Q: The target is a 4'-phosphopantetheinyl transferase superfamily protein from an unclassified Mycoplasma.

Target sequence: MFKIGVDATNINRFINKKTSFINRVLSTQELAEYNQITDQNLKAKFLARAWAIKESIYKIDNSYIDFRNIDLVKKNNIWEFKNFCISITYVDNLVISVAISKEKNEKI

Starting nanobody, numbered sequentially: QVQLVESGGRLVQTGGSLRLSCAASGDIDNIIVMGWFRQAPGKEREFVAAIRSPFGRPYYADSVAGRFTISRDNAKNTVALQMNSLKPEDTAIYYCAALAIVGPTKSKVYWGQGTQVTVSS

A model of the two together, with the target as the first chain:
């Protein structure tokens, strides 16, 4: 059984965000990566992607209300977190994320 | 730390409307989500509505969806609950709640004092 979450957000919403906002969204690992980015547009894109993915996960599983506890990892060109597979796309300034929860099938 | 103060609870008739307000103070930049819970006499506290800070979509319990609207005023650090088409089963103490960061991996829920809403038949 799979569950699907979808979210879209505009990259422009994430330009020049306060440090306090960034710290509420990103995991410790993601914050380390974020702080190495110098270009403001790439920073906004990084935040918008993280936000869209984490919102799509939250729609599947509301226990992930604190986004700092979602540590996104890219493996084989696919974003993953625990039992979630994620696909993203960009249209102009929109980022769109689809999350699908993987079925745990130790028997099937 | 976060402090929350509710206002607006009162007696209203069935079918009426009421607006609750909650003002947040203290470490407001640490707030992740603000919302409303309610507790009727002899029942467990139940979720009503929530909205992520500083922006995000609202979430509602099924029992209030379409009748209640949660909104946020970031300039005043307040959230409001507009309650329409009130029913006697909406009678409860309504609590403002905020989930806020308290450490690198920890968050905590802060509660207001509650405001009584009574819906007469």
């Amino acid at each position: 059984m799979f569950k699907i979450g979808v979210d879209a957000t505009n990259i422009n919403r994430f330009i020049n965000k306060k440090t306090s906002f960034i710290n509420r969204v990103l995991s410790t690992q993601e914050l380390a990566e974020y702080n190495q980015i110098t270009d403001q547009n790439l920073k906004a894109k990084f935040l918008a992607r993280a936000w869209a993915i984490k919102e799509s996960i939250y729609k599947i599983d509301n226990s992930y209300i604190d986004f700092r506890n979602i540590d996104l990892v890219k493996k084989n060109n696919i974003w993953e977190f625990k039992n979630f597979c994620i696909s993203i796309t960009y249209v102009d300034n929109l980022v769109i994320s689809v999350a699908i929860s993987k079925e745990k099938n130790e028997k099937i | 730390q976060v402090q929350l103060v509710e206002s607006g609870g009162r007696l209203v008739q069935t079918g009426g409307s009421l607006r609750l307000s909650c003002a947040a103070s203290g470490d407001i930049d640490n707030i992740i989500v603000m919302g409303w819970f309610r507790q009727a006499p002899g029942k467990e506290r139940e979720f009503v509505a929530a909205i992520r800070s500083p922006f995000g979509r609202p979430y509602y319990a099924d029992s209030v969806a379409g009748r209640f609207t949660i909104s946020r005023d970031n300039a005043k650090n307040t959230v409001a609950l507009q309650m329409n088409s009130l029913k006697p089963e909406d009678t409860a103490i309504y609590y403002c709640a905020a989930l806020a960061i308290v450490g690198p991996t920890k968050s905590k829920v802060y509660w207001g004092q509650g405001t009584q809403v009574t819906v007469s038949s």

A: All structures and binding effects here are computed, not measured.

Q: Does I101E with T105L do anything to binding?

A: Yes, it is predicted to weaken it greatly. In the binder's CDR3, Ile101 lies against target Arg24 and Arg68, while Thr105 grazes Arg68 and Asn69. The variant has no reliable pose. Glutamate might seem suited to arginines, but it sacrifices nonpolar surface, and either substitution could be responsible.

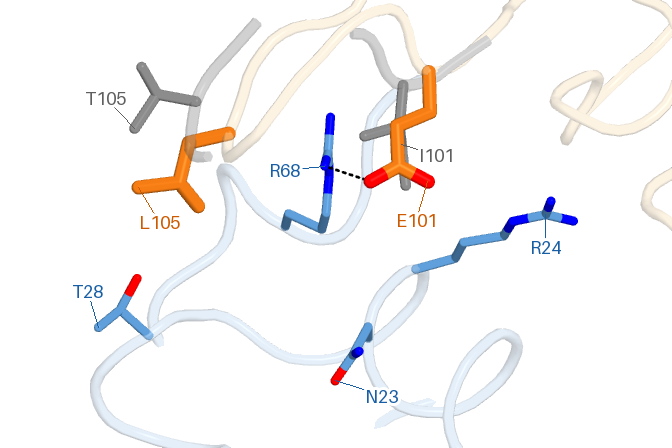
I101E and T105L near target Arg24 and Arg68, with old side chains gray, new ones orange and target residues blue. These views use one predicted model apiece and draw its polar contacts as dashes; the description keeps to bonds found in a majority of the models.

Q: How would you classify R52K with S53R?

A: Strongly affinity-reducing, by prediction. Binder Arg52, in CDR2, rests on target Trp51 and Phe67 and hydrogen-bonds to the Ile65 backbone, while binder Ser53 brushes target Arg24. No dependable pose emerges. Lysine lacks arginine's flat guanidinium group, and Arg53 would put like charges together, so both are suspect.

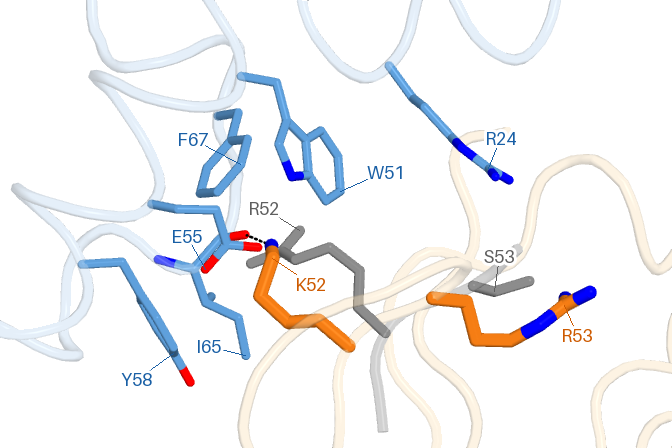
R52K and S53R with target Arg24, Trp51, Ile65 and Phe67.

Q: Is T105W predicted to strengthen or weaken binding?

A: To weaken it. Binder Thr105 only skims target Arg68 and Asn69, yet with tryptophan the placement becomes uncertain. This edge of the site may not accommodate a large ring.

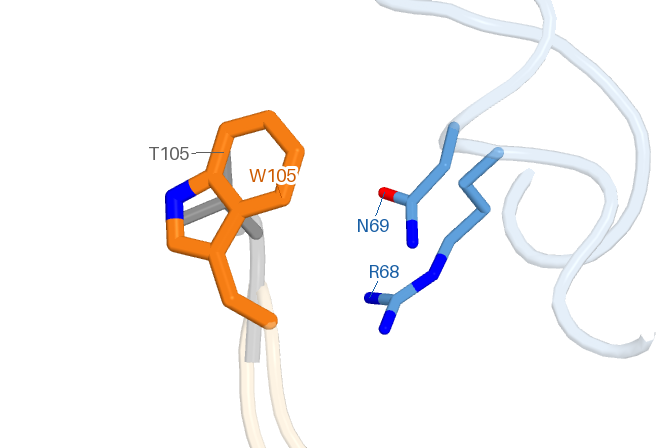
T105W beside target Arg68 and Asn69.

Q: Is binding preserved with M34I and P54A?

A: Preserved and improved in the prediction, making this the incumbent. Binder position 34, in CDR1, has no consistent contact either way. In CDR2, Pro54 touches target Phe21, whereas Ala54 also reaches Trp51.

Binder Arg57 gains a salt bridge to target Glu55 and stops leaning on Lys59, and binder Ser107 gains a hydrogen bond to target Asp66. Binder Ile31 and Ile101 lose contacts with target Arg24. Removing proline may let the loop settle differently, though neither substitution is isolated.

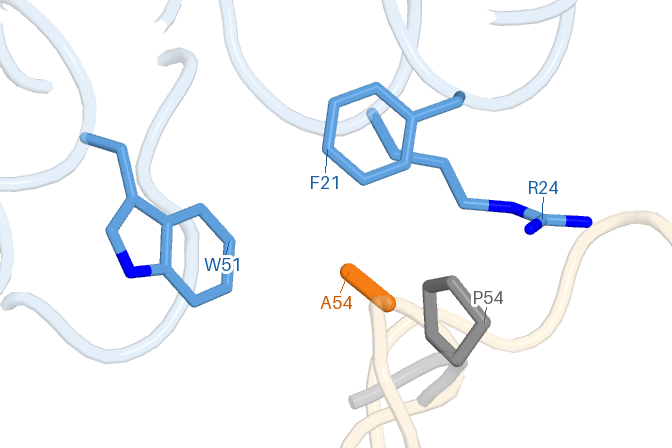
P54A with target Phe21, Arg24 and Trp51.

Q: Would you keep F55L or drop it?

A: Either way; predicted binding hardly shifts, and the incumbent stays. Binder Phe55, in CDR2, touches target Arg13, Phe14, Lys17, Phe21 and Trp51. Leucine retains only the three aromatic partners, suggesting that they matter most and need no ring opposite them.

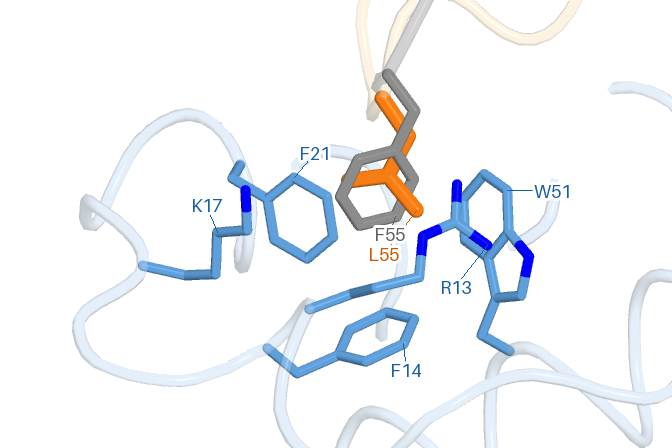
F55L among target Arg13, Phe14, Lys17, Phe21 and Trp51.

Q: Is I32L a stronger or weaker binder than the incumbent?

A: Stronger, as modelled, and it is carried forward. In CDR1, Ile32 contacts target Asp66, while Leu32 contacts Arg24 too. Branching farther from the backbone apparently lets the same volume span both.

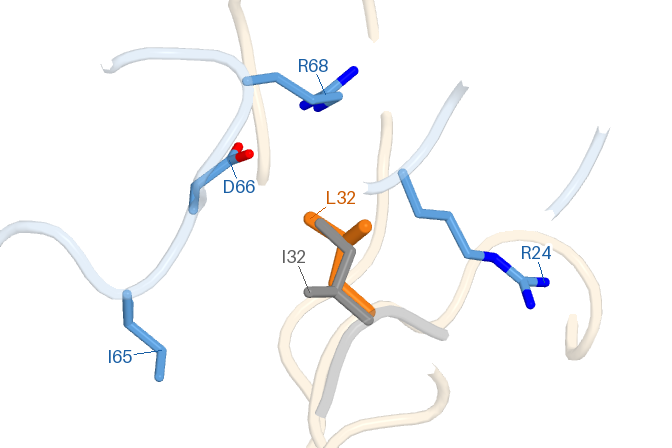
I32L with target Arg24 and Asp66.

Q: Does L32V with R57K affect binding at all?

A: Yes, predicted binding weakens. The shorter binder Val32 keeps target Arg24 but loses Asp66. Binder Arg57, in CDR2, lies on target Trp51 and pairs with Glu55, despite the nearby positive Lys59; its lysine replacement scarcely reaches Glu55. Keeping the charge does not keep the geometry, and a new hydrogen bond from binder Ser107 to target Arg68 seems insufficient compensation.

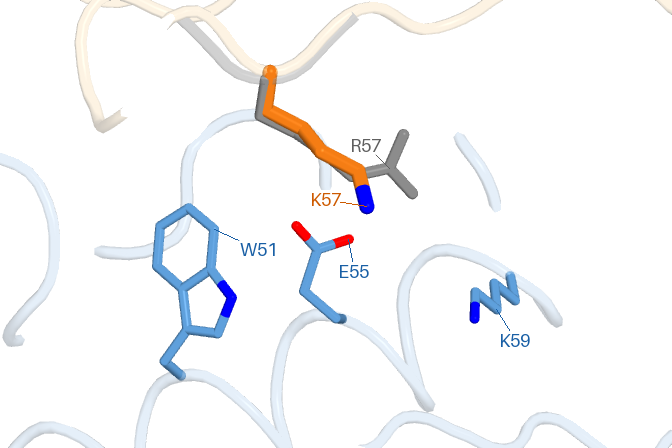
R57K with target Trp51, Glu55 and Lys59.

Q: Is L32I with S107T affinity-enhancing, affinity-reducing or neutral?

A: Sharply affinity-reducing in the model. Restoring binder Ile32 forfeits target Arg24. In CDR3, Thr107 touches target Asp66 without serine's hydrogen bond. Binder Ser53 and Arg57 also lose packing, while Leu99 and Ile101 gain some. Undoing the earlier leucine gain probably explains part of the drop.

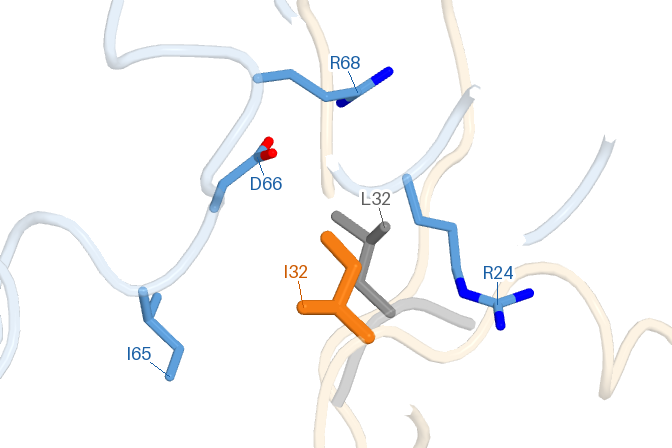
L32I with target Arg24 and Asp66.

Q: Should A54P with T105R strengthen or weaken binding?

A: It is predicted to weaken it substantially. Binder Pro54 keeps target Phe21 but loses Trp51, and binder Ser53 and Arg57 lose their packing on target Arg24 and Trp51, respectively. Binder Arg105 forms a new salt bridge with target Asp71, which apparently cannot offset the poorer CDR2 fit.

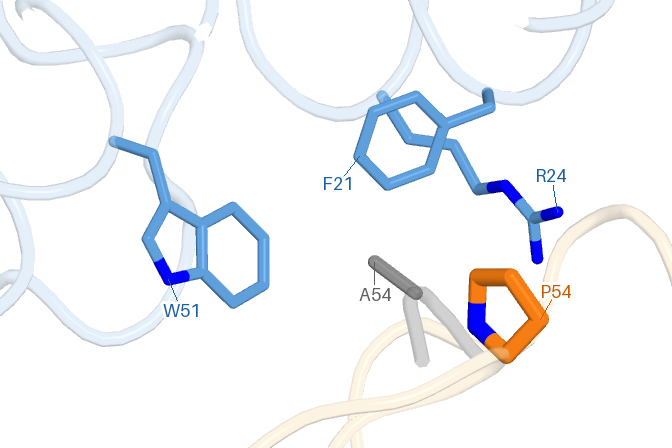
A54P with target Phe21, Arg24 and Trp51.

Q: Does binding survive A54L with Y59H?

A: No, the predicted loss is large. Binder Leu54 adds target Arg24 to alanine's contacts. In CDR2, Tyr59 hydrogen-bonds to target Glu55 and rests on Tyr58, but histidine merely grazes Tyr58. Binder Arg52 abandons target Trp51, Phe67 and the Ile65 backbone for Glu55 and Tyr58. Extra bulk at 54 or the shorter ring at 59 could drive that rearrangement.

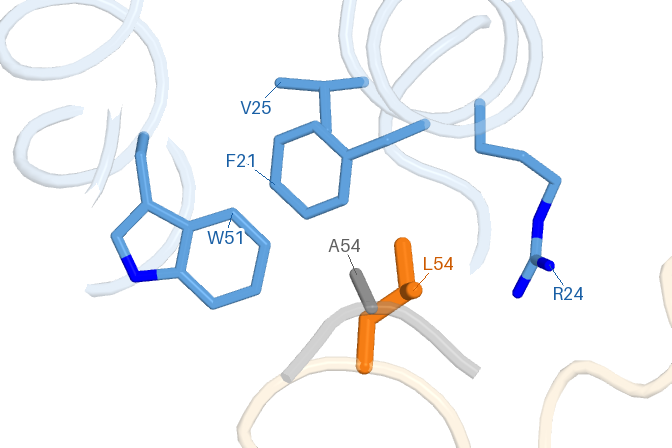
A54L with target Phe21, Arg24, Val25 and Trp51.

Q: Keep or drop I31Y?

A: Drop it; predicted binding suffers. This CDR1 position has only marginal contact with target Arg24 as either residue. Binder Ser53 loses its packing on that arginine, while binder Leu99 gains target Ile65. These small shifts don't clearly explain the result.

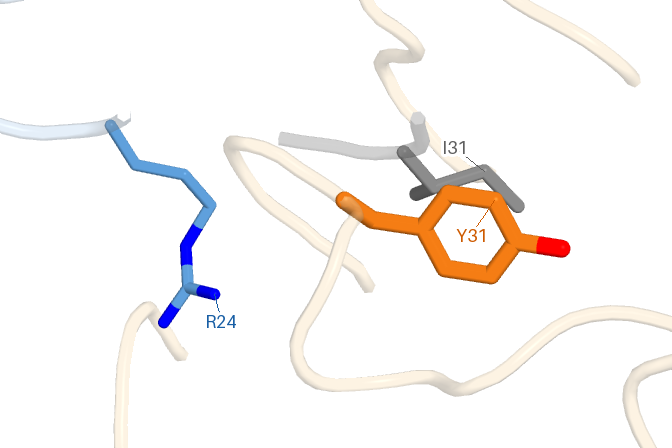
I31Y beside target Arg24.

Q: Is F55Y with G103K stronger or weaker than the incumbent?

A: Much weaker, by prediction. Binder Tyr55 retains phenylalanine's partners and adds a hydrogen bond to the target Arg13 backbone. In CDR3, however, Gly103's backbone bond to target Arg68 disappears with lysine. Lost flexibility and charge repulsion make G103K the likelier cause, though it is not isolated.

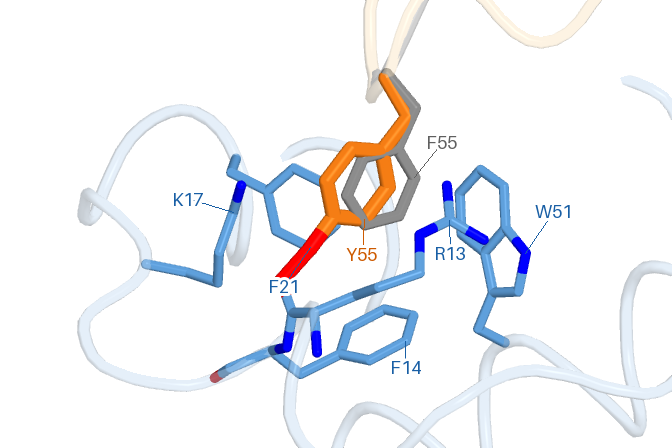
F55Y among target Arg13, Phe14, Lys17, Phe21 and Trp51.

Q: Do F55G and S107K do anything to binding?

A: Yes, they greatly weaken predicted binding, leaving no trustworthy pose. Glycine removes the binder side chain covering target Phe14, Phe21 and Trp51. Lysine could pair with target Asp66 in principle, but may be too long to replace binder Ser107's hydrogen bond.

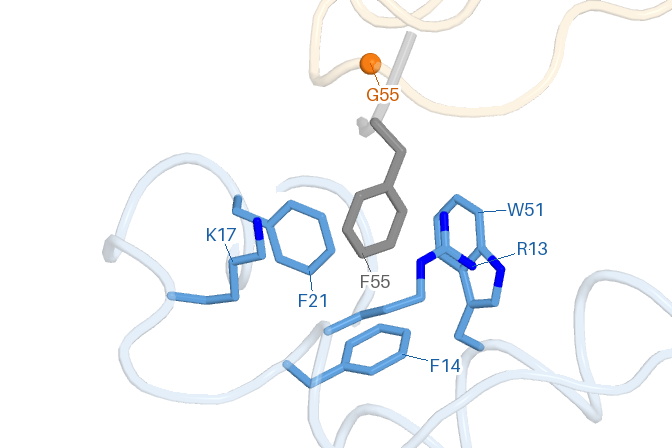
F55G, laid onto the earlier design's pose, with target Phe14, Phe21 and Trp51.

Q: How would you classify L32F with V33L?

A: Strongly affinity-reducing, as computed. In CDR1, Leu32 spans target Arg24 and Asp66, and Val33 meets target Ile65. With both enlarged, the pose is unresolved; crowding is a plausible reason.

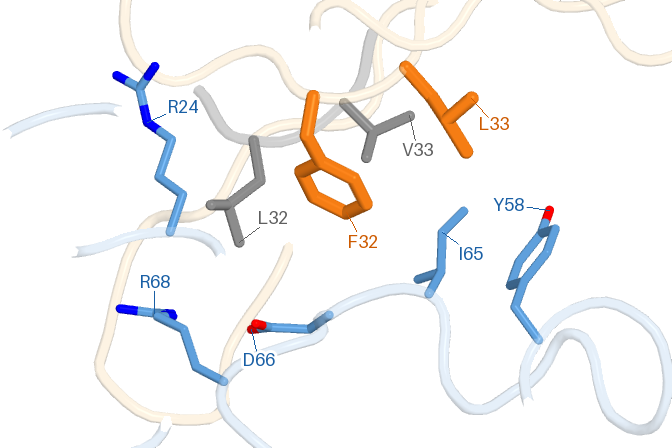
L32F and V33L with target Arg24, Ile65 and Asp66.

Q: Is S53V with F55L predicted to strengthen or weaken binding?

A: To strengthen it, so this design becomes the incumbent. Binder Val53 contacts target Arg24 as serine does, perhaps better matching its hydrocarbon stem. Binder Leu55 again keeps the three aromatic partners, and binder Leu99 gains target Ile65. F55L alone was neutral in an earlier background, which points to valine without proving it.

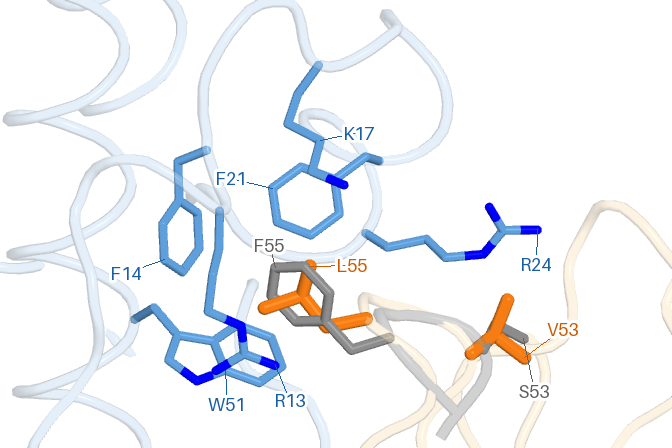
S53V and F55L with target Phe14, Phe21, Arg24 and Trp51.

Q: Is binding preserved with V102T and T105G?

A: Yes, predicted binding is essentially unchanged, and the incumbent remains. Binder position 102, in CDR3, has no lasting contact either way. Binder Thr105 bonds to target Asn69 through its backbone, which glycine can also do. Binder Pro104 loses its backbone bond to target Arg68 at little apparent cost.

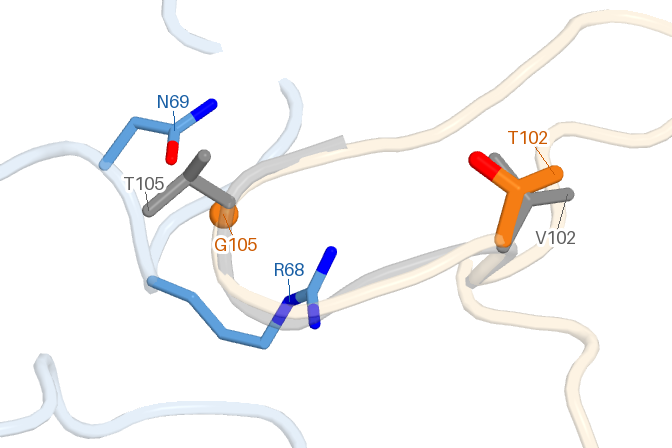
V102T and T105G near target Arg68 and Asn69.

Q: Would you keep R52P with L55Y?

A: Drop it; predicted binding falls steeply and no convincing pose remains. Proline cannot reproduce binder Arg52's packing on target Trp51, Ile65 and Phe67, or its hydrogen bond. Tyrosine at binder position 55 reached the aromatic patch earlier, so R52P is the stronger suspect.

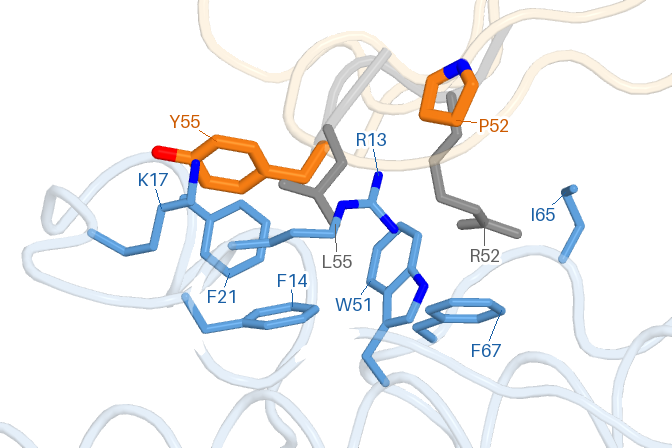
R52P and L55Y, laid onto the earlier design's pose, with target Phe21, Trp51, Ile65 and Phe67.

Q: Which design is best overall?

A: The one carrying I32L, M34I, S53V, P54A and F55L. It has a confidently modelled interface and is predicted to bind far better than the start.

Final sequence: QVQLVESGGRLVQTGGSLRLSCAASGDIDNILVIGWFRQAPGKEREFVAAIRVALGRPYYADSVAGRFTISRDNAKNTVALQMNSLKPEDTAIYYCAALAIVGPTKSKVYWGQGTQVTVSS

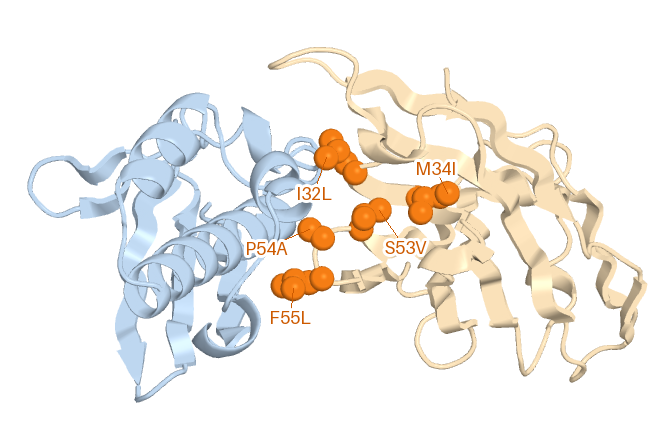
The final complex, with the target pale blue, the binder pale orange and side chains differing from the start as orange spheres.

Q: What does this target want from a binder?

A: The predictions favor a compact, nonpolar CDR2 stretch: Val53 against target Arg24, with Ala54 and leucine or phenylalanine at 55 on the target's aromatic patch of Phe14, Phe21 and Trp51. Around it, binder Arg52 reaches target Trp51, Ile65 and Phe67, while binder Arg57 and Tyr59 engage target Glu55.

In CDR1, they favor Leu32 spanning target Arg24 and Asp66, with Val33 on Ile65. CDR3 holds target Arg68 and Asn69 largely through its backbone, with binder Gly103 retained, a small residue at 105, and Ser107 bonded to target Asp66.

They disfavor tyrosine at binder position 31 and tryptophan at 105. Less certainly, since these changes came in pairs, they argue against replacing Arg52 or Arg57, enlarging positions 32, 33 or 54, stripping the side chain from 55, and adding charges to CDR3.